Scientist: The target is a stress-response A/B barrel domain-containing protein from Actinomycetes, with this sequence: MIYHVTRLTVRPDAPADKVEEALESMRNQGRVIPSVISFIVGPDIGGEYQWGATYVIEDLDGYWEYLKHPAHRHTDEIGLPLVDKFVSFDVTDDEDPEIATKIAALHQRRYQEDPALAQLVSDLASYSGSSAPGPRGN

The starting design is a 66-residue minibinder: QTYDKEERLEVFLRALKESTEEAFRAAIEYFEDLLENVPLTEEERHQTENYLSMMENFFEAWQAAQ

Predicted starting complex, target first:
């Protein structure tokens, strides 16, 4: 199992209706992406963020389906411009010793196939942790 | 050197496409040089730090796969 986790805080000037639209898009991707077994989207409690999401995915094939899915792309397109702080990371009980390398390769492939997405992520005011190992906060 | 948003993206994507130790190291040095030697706005600094962090993560994953 791979638990894909994101946490975020929105910009102070983000319109409330756009923030709600983005949160609903995060819920929608959990509903419509076939490889997402279970998900939550809600307030982040006890950390430095406002909102969090967790998407439960069985394996790397499901992870790639999630990464490339149009519903996920839509959430990134409407949501990332609203974000002030963002972190994403994975927690897994998969015993493959190369699992971290393989997850990073999927993220690399996503950026190669969609360069505009790399630019959206680079535009974040604060970004830490990719979905690859070794997250950092700035 | 000067800040050019499109050049940063091109350097990042080229390193990912080439996927060699030399390409990763050259891209990391490029972003590090910007942070050290170029007067960046706060926004430009954050963008450059984000590219550097992403490149370092991908290079670490590449090294582990060798």
């Amino acid at each position: 199992m791979i638990y894909h986790v994101t946490r975020l805080t929105v910009r102070p000037d983000a319109p409330a209706d756009k923030v709600e639209e983005a949160l609903e898009s995060m819920r929608n991707q959990g509903r419509v992406i076939p490889s997402v077994i279970s998900f939550i989207v809600g307030p982040d409690i006890g950390g430095e963020y406002q909102w969090g999401a967790t998407y439960v995915i069985e394996d790397l094939d499901g992870y790639w389906e999630y990464l490339k899915h149009p519903a996920h792309r839509h959430t990134d397109e409407i949501g990332l411009p609203l974000v002030d702080k963002f972190v994403s990371f994975d927690v897994t009980d998969d015993e493959d010793p190369e699992i971290a390398t393989k997850i990073a390769a999927l993220h690399q492939r996503r950026y190669q196939e969609d360069p505009a997405l790399a630019q959206l992520v680079s535009d974040l005011a604060s970004y830490s942790g990719s979905s690859a190992p070794g997250p950092r906060g700035n | 050197q000067t800040y050019d948003k499109e050049e940063r993206l091109e350097v990042f994507l080229r390193a990912l496409k080439e996927s060699t130790e030399e390409a990763f190291r050259a891209a990391i040095e490029y972003f590090e040089d910007l942070l050290e030697n170029v007067p960046l706005t706060e926004e430009e600094r954050h963008q450059t730090e984000n590219y550097l962090s992403m490149m370092e993560n991908f290079f670490e994953a590449w090294q582990a796969a060798q």

What is the site like?

Colleague: It lies near the target's C terminus. A helical stretch presents Ala104, Ala105, Gln108, Tyr111, Gln112, Gln119, Ser122 and Asp123, followed by a mostly looped segment from Leu124 to Pro135. The starting design has no reliable placement on the target. All structures and swap outcomes here are computed predictions, not measurements.

Scientist: The first trial is Leu16Met, in the binder's first helix. Compared with the start, our baseline, which is predicted to bind more tightly?

Colleague: Neither; they look equivalent. Both side chains are hydrophobic, and neither design settles convincingly on the target, so there are no contacts to compare. Leucine stays.

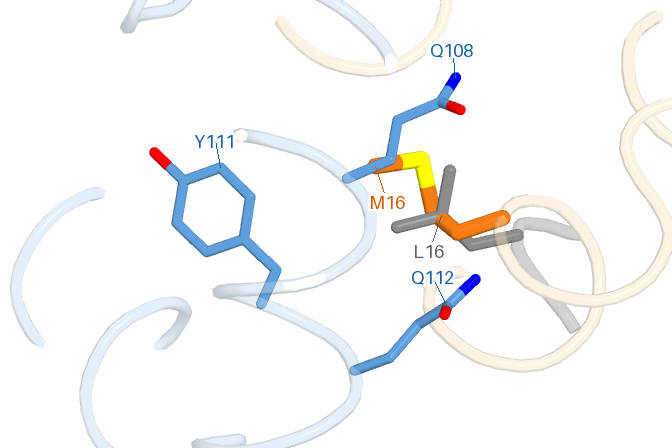
Leu16Met, with the old side chain in gray, the new one in orange, and target Gln108, Tyr111 and Gln112 in blue. Dashes in these pictures mark polar contacts in a single prediction; only those that persist from model to model count as bonds in the text.

Scientist: Is predicted binding enhanced by Ser53Asn, in the binder's third helix?

Colleague: No, it is essentially unaltered. Asparagine is a longer polar side chain, but the binder still lacks a dependable position, and the swap is set aside.

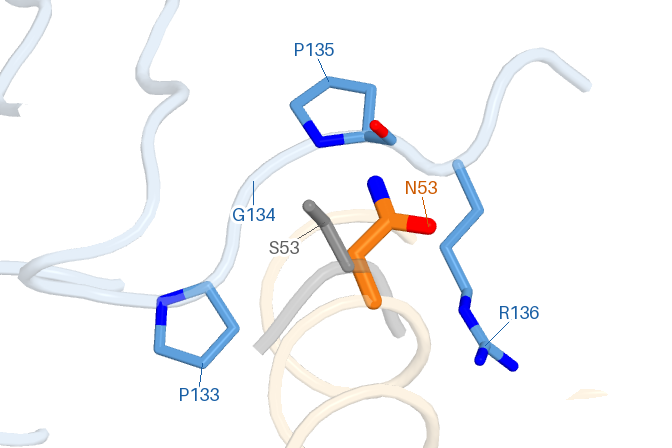
Ser53Asn, shown with target Pro133, Gly134, Pro135 and Arg136.

Scientist: Does Tyr51Arg, also in the third helix, enhance modelled binding?

Colleague: Yes, it does. The previously unsettled binder now takes a defined position, with Arg51 hydrogen bonding to target Ser122 and forming a salt bridge with target Asp123. A long, positive side chain suits this hydroxyl and carboxylate pair and plausibly anchors the binder. This becomes the baseline.

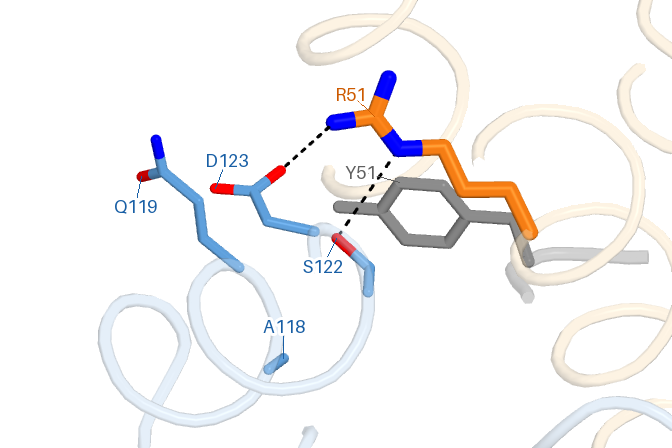
Tyr51Arg, shown with target Ala118, Gln119, Ser122 and Asp123.

Scientist: Is the Leu16Lys variant, changed in the first helix, expected to hold the target more tightly?

Colleague: Seemingly not; its predicted grip loosens sharply. In the baseline, Leu16 rests against target Tyr111 and Gln112, and its backbone hydrogen bonds to that glutamine. With lysine, the binder has no reliable placement. The likely cost is putting a charge where a hydrophobic side chain was sheltered. Leucine is kept.

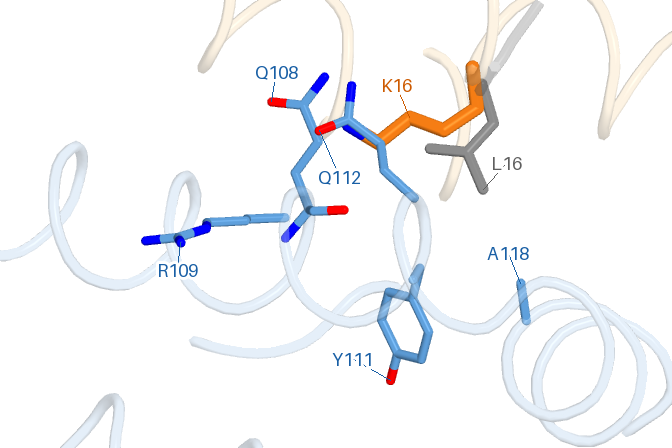
Leu16Lys laid onto the earlier design's pose, with target Gln108, Arg109, Tyr111, Gln112 and Ala118.

Scientist: Compare Ser19Asn, in the loop after the binder's first helix, with the baseline. Which has the tighter predicted binding?

Colleague: Neither; they come out about level. Serine hydrogen bonds to target Gln112, while asparagine reaches both Gln108 and Gln112. The extra partner brings no evident gain, so serine remains.

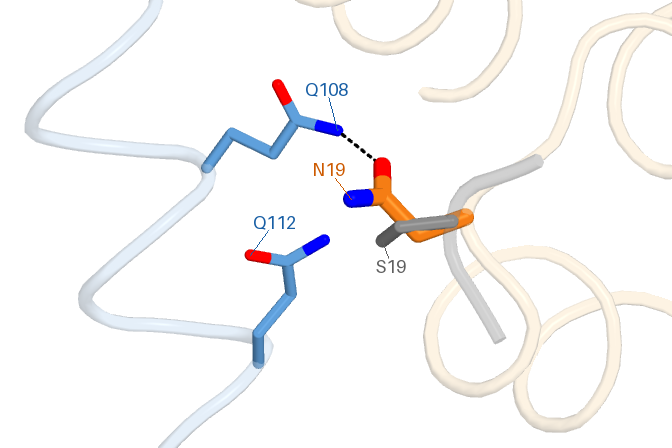
Ser19Asn, shown with target Gln108 and Gln112.

Scientist: Is computed binding enhanced by Ala61Val, toward the end of the third helix?

Colleague: Yes, it is enhanced. Alanine sits against target Ala104 and Ala105; valine keeps both and also reaches Gln108. Those small target side chains probably leave room that a slightly larger hydrophobic group fills better. Val61 joins Arg51 in the baseline.

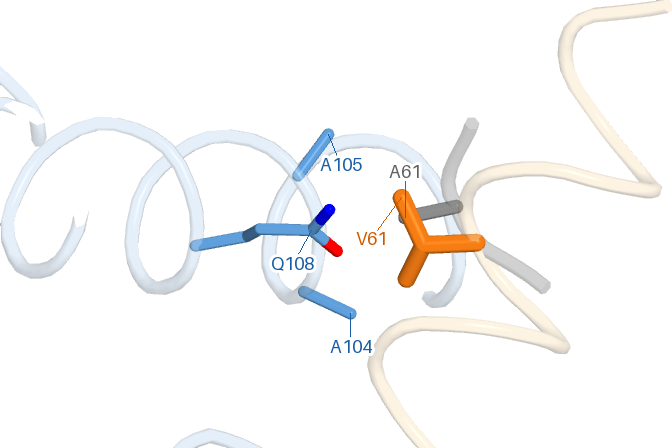
Ala61Val, shown with target Ala104, Ala105 and Gln108.

Scientist: Does Leu13Ser, in the first helix, enhance predicted binding?

Colleague: No, it reduces it greatly. Leucine only grazes target Pro115, Ala118 and Gln119, whereas serine lies against Pro115 and hydrogen bonds to Gln119. But the binder shifts: its Phe12 leaves target Ser122 for Ala118 and Gln119, and its Gln47 loses target Asp123. Leucine may support the binder's fold or orientation, which the new contacts cannot make up for. The swap is dropped.

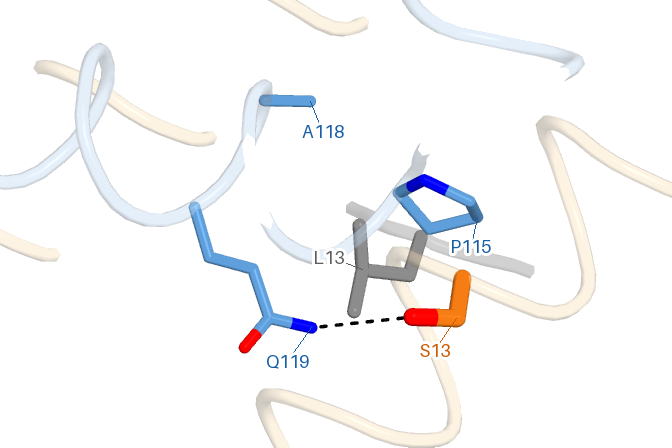
Leu13Ser, shown with target Pro115, Ala118 and Gln119.

Scientist: With Asn50Val, in the third helix, does the modelled binder hold on more tightly?

Colleague: Seemingly not; its predicted grip loosens. Asn50 hydrogen bonds to the target backbone at Val121 and Leu124. Valine's side chain cannot do that and merely brushes target Ser122. Binder Arg51 also loses its bond to the backbone of that serine. Exposed backbone here seems to need a polar partner, so asparagine stays.

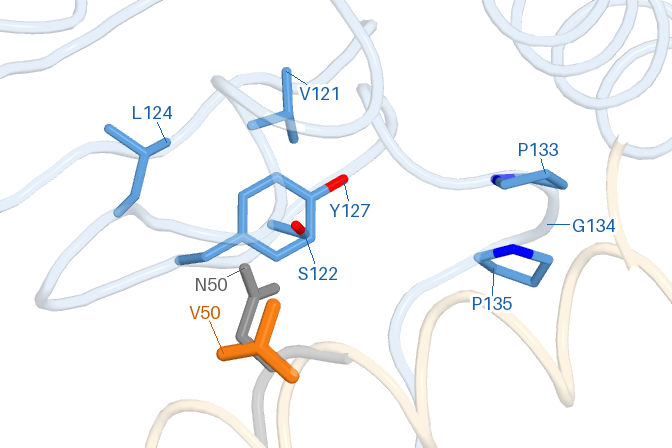
Asn50Val, with target residues including Val121, Ser122, Leu124 and Tyr127.

Scientist: Between Val61Ser, in the third helix, and the baseline, which is predicted to bind more tightly?

Colleague: The baseline. Valine fits against target Ala104, Ala105 and Gln108, while the smaller, polar serine hardly reaches them. Together with the alanine comparison, this suggests that filling the space with nonpolar atoms matters. Valine is retained.

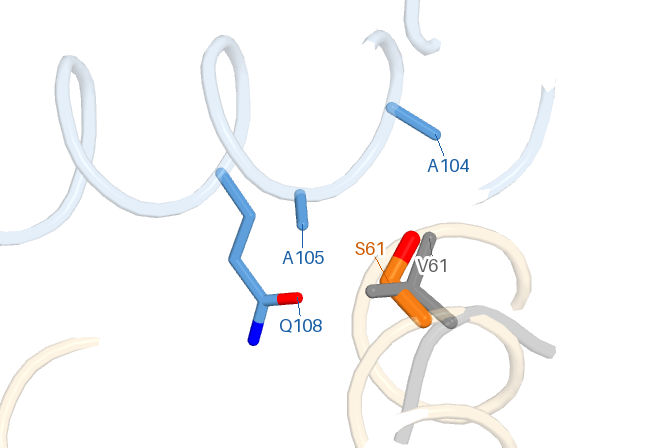
Val61Ser, shown with target Ala104, Ala105 and Gln108.

Scientist: Is predicted binding enhanced by the loop swap Ser19Thr?

Colleague: No, it is greatly diminished. Serine hydrogen bonds to target Gln112, but with threonine the binder cannot be placed with any certainty, although the hydroxyl remains. Since asparagine is tolerated, size alone is an unlikely cause. Threonine's branch next to the backbone may strain or crowd the loop. Serine stays.

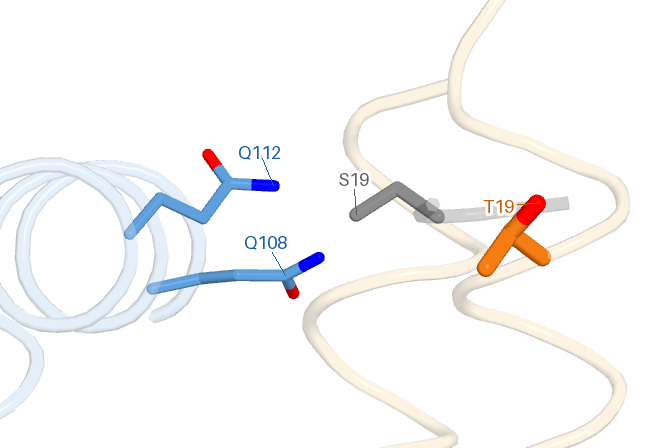
Ser19Thr laid onto the earlier design's pose, with target Gln108 and Gln112.

Scientist: Does Val61Glu, in the third helix, enhance computed binding?

Colleague: No, it reduces it by a wide margin. Valine's contacts with target Ala104, Ala105 and Gln108 vanish, glutamate finds no lasting partner, and the binder sits differently. A carboxylate is probably costly to bury against alanine methyl groups, which would explain why it fares worse than serine. The baseline stands.

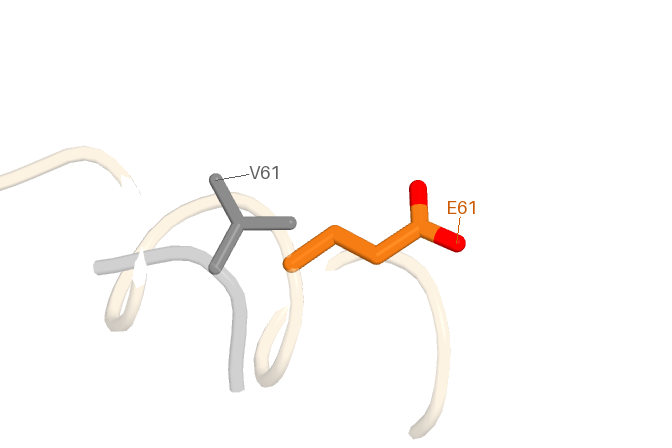
Val61Glu, with the old binder laid onto the new pose and no target residue near enough to draw.

Scientist: Is the binder expected to hold on more tightly with Leu9Gln, in the first helix?

Colleague: Seemingly not; the modelled grip weakens. Both residues lie against target Gln119. Elsewhere, binder Gln47 gains contact with target Ala125, while binder Arg51 loses its bond to the target's Ser122 backbone. Leucine may seat the helix better, though the local contacts do not explain the loss. It is kept.

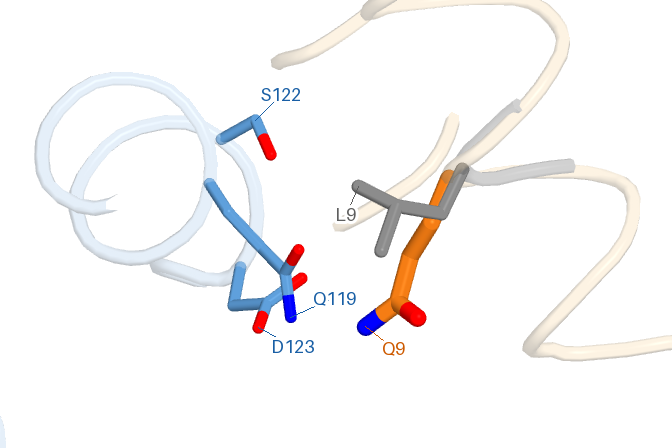
Leu9Gln, shown with target Gln119, Ser122 and Asp123.

Scientist: Compare Asn57Tyr, in the third helix, with the baseline. Which binds more tightly in the predictions?

Colleague: The baseline does. Asparagine meets target Pro133, and tyrosine meets both Pro133 and Arg136. Binder Phe12 and Phe58 gain contacts too, but binder Asn50 loses its hydrogen bond to the target's Val121 backbone. The bulky ring may add contact at the expense of a more useful bond. Asparagine remains.

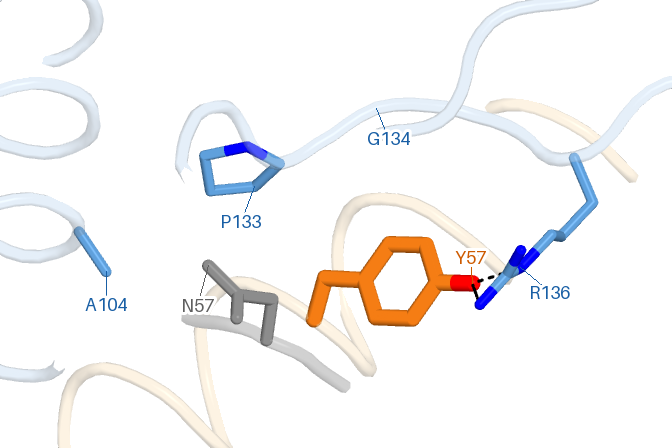
Asn57Tyr, shown with target Ala104, Pro133, Gly134 and Arg136.

Scientist: Is modelled binding enhanced by Glu43Lys, early in the third helix?

Colleague: No, it is essentially unaltered. Either side chain only skims target Ala125, so the sign of the charge seems to matter little at this edge of the interface. Glutamate stays.

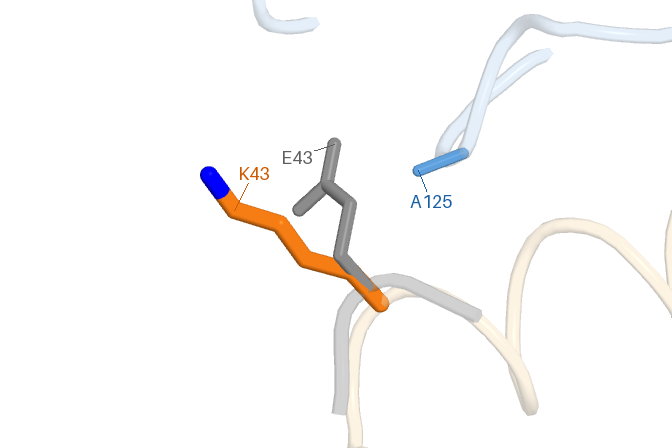
Glu43Lys, shown with target Ala125.

Scientist: Does Asn50Ile, in the third helix, enhance predicted binding?

Colleague: No, it reduces it. Isoleucine nestles against target Leu124, Ser126 and Tyr127, but gives up asparagine's bonds to the target backbone at Val121 and Leu124. As with valine, binder Gln47 and Arg51 also lose their bonds to the target backbone. Hydrophobic contact apparently cannot replace this polar network, and Asn50 is retained.

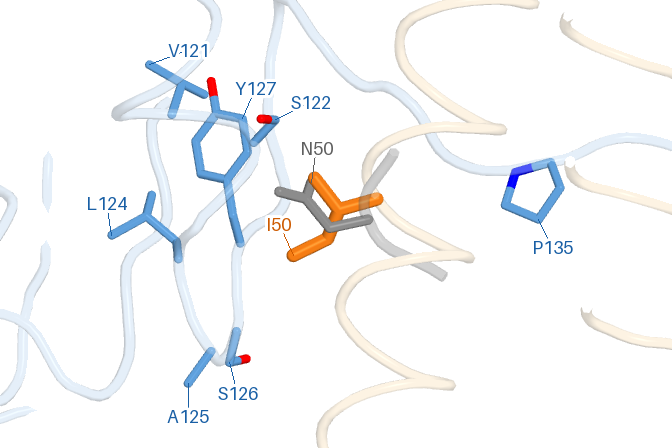
Asn50Ile, with target residues including Val121, Leu124, Ser126 and Tyr127.

Scientist: With His46Lys, in the same helix, is the binder predicted to hold on more tightly?

Colleague: Seemingly yes. Histidine and lysine both lean on target Ala125, so the local contacts do not explain the gain. Farther along, the backbone of binder Phe58 acquires a hydrogen bond to target Gln108, perhaps because the flexible lysine lets the helix settle a little differently. Lys46 enters the baseline.

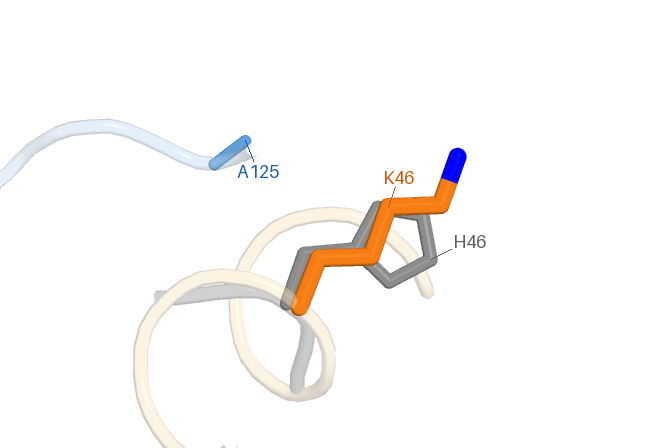
His46Lys, shown with target Ala125.

Scientist: Compare Ser53Asn, in the third helix, with this baseline. Which is predicted to bind more tightly?

Colleague: The Ser53Asn variant. Serine has no consistent target contact, whereas the longer asparagine hydrogen bonds to the backbone of target Ala132. The same swap makes no difference in the starting design, which suggests that it helps only once the binder is positioned to use it. Asn53 is carried forward.

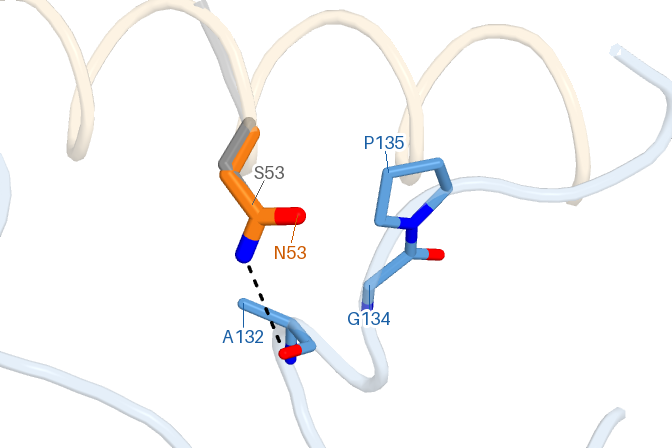
Ser53Asn, shown with target Ala132, Gly134 and Pro135.

Scientist: Is computed binding enhanced by Thr2Glu, in the binder's N-terminal loop?

Colleague: No, it is diminished. Neither residue keeps in touch with the target, and binder Asn50 even gains a bond to the target's Ser122 backbone. The contacts leave this result unexplained. Threonine stays.

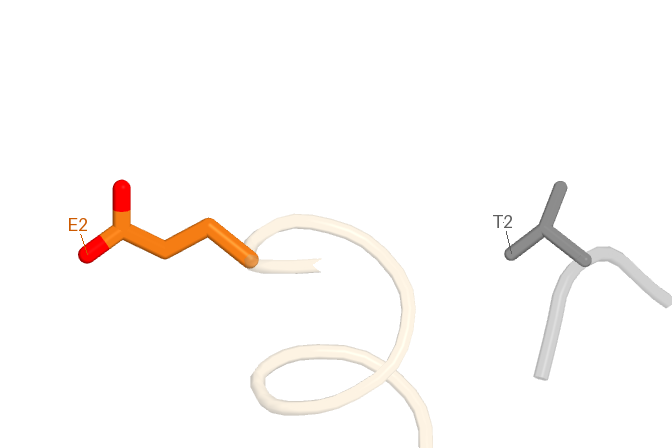
Thr2Glu, with the old binder laid onto the new pose and no target residue near enough to draw.

Scientist: Does Trp62Tyr, late in the third helix, enhance predicted binding?

Colleague: No, it reduces it. Tryptophan makes glancing contact with target Gln108, and tyrosine has no persistent target partner. So light a contact is a thin explanation; the larger ring may also support the binder's own structure. Tryptophan is kept.

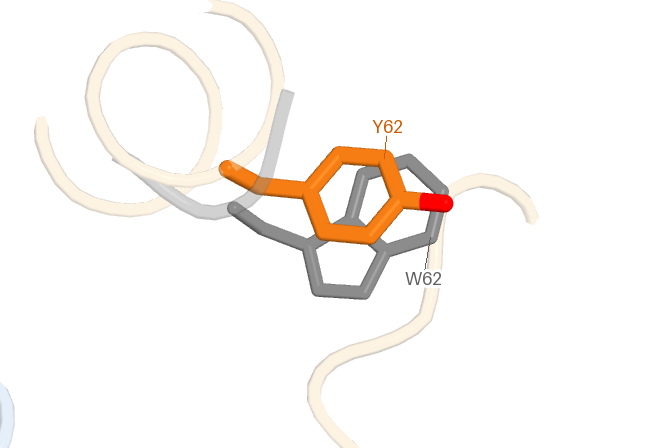
Trp62Tyr, with no target residue near enough to draw.

Scientist: Which design is best overall?

Colleague: The one carrying His46Lys/Tyr51Arg/Ser53Asn/Ala61Val. It is predicted to bind far better than the start, with a confidently modelled interface. Its sequence is: QTYDKEERLEVFLRALKESTEEAFRAAIEYFEDLLENVPLTEEERKQTENRLNMMENFFEVWQAAQ

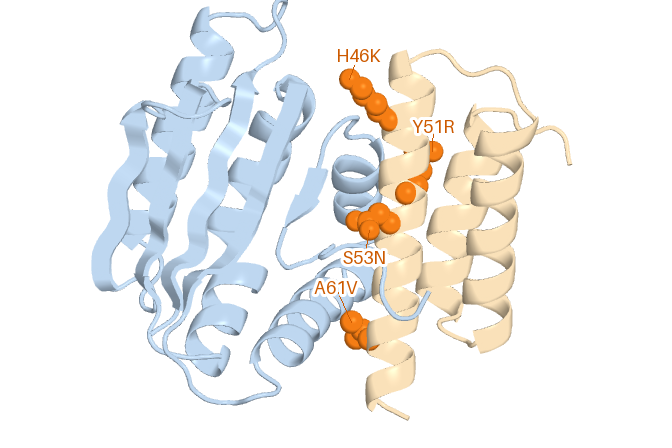
The final complex, with the target in pale blue, the binder in pale orange and the side chains changed by His46Lys/Tyr51Arg/Ser53Asn/Ala61Val as orange spheres.

Scientist: What does this target want from a binder?

Colleague: The predictions favor a third helix that offers polar partners in one region and hydrophobic ones in the next. Binder Arg51 supplies a long, positive side chain for target Ser122 and Asp123. Asparagines at binder positions 50 and 53 bond to exposed target backbone, the former at Val121 and Leu124, the latter at Ala132. Position 61 favors a compact hydrophobic residue against target Ala104 and Ala105, with valine the best of those tried. Lysine is preferred to histidine at 46, and asparagine to tyrosine at 57.

On the first helix, the predictions favor leucine at 16, against target Tyr111 and Gln112, and also at 9 and 13. Loop position 19 accepts serine or asparagine as a partner for target Gln112. Binder Phe12, Gln47, Met54 and Phe58 line the interface too, but no trial tests alternatives there.

The predictions argue against lysine at 16, serine or glutamate at 61, branched hydrophobic residues at 50 and threonine at 19. They also warn against treating residues with little or no target contact as free to change: Glu43Lys is tolerated, but Thr2Glu, Leu13Ser and Trp62Tyr are not. Added contacts appear most useful when they leave the polar network around target Val121 to Leu124 intact.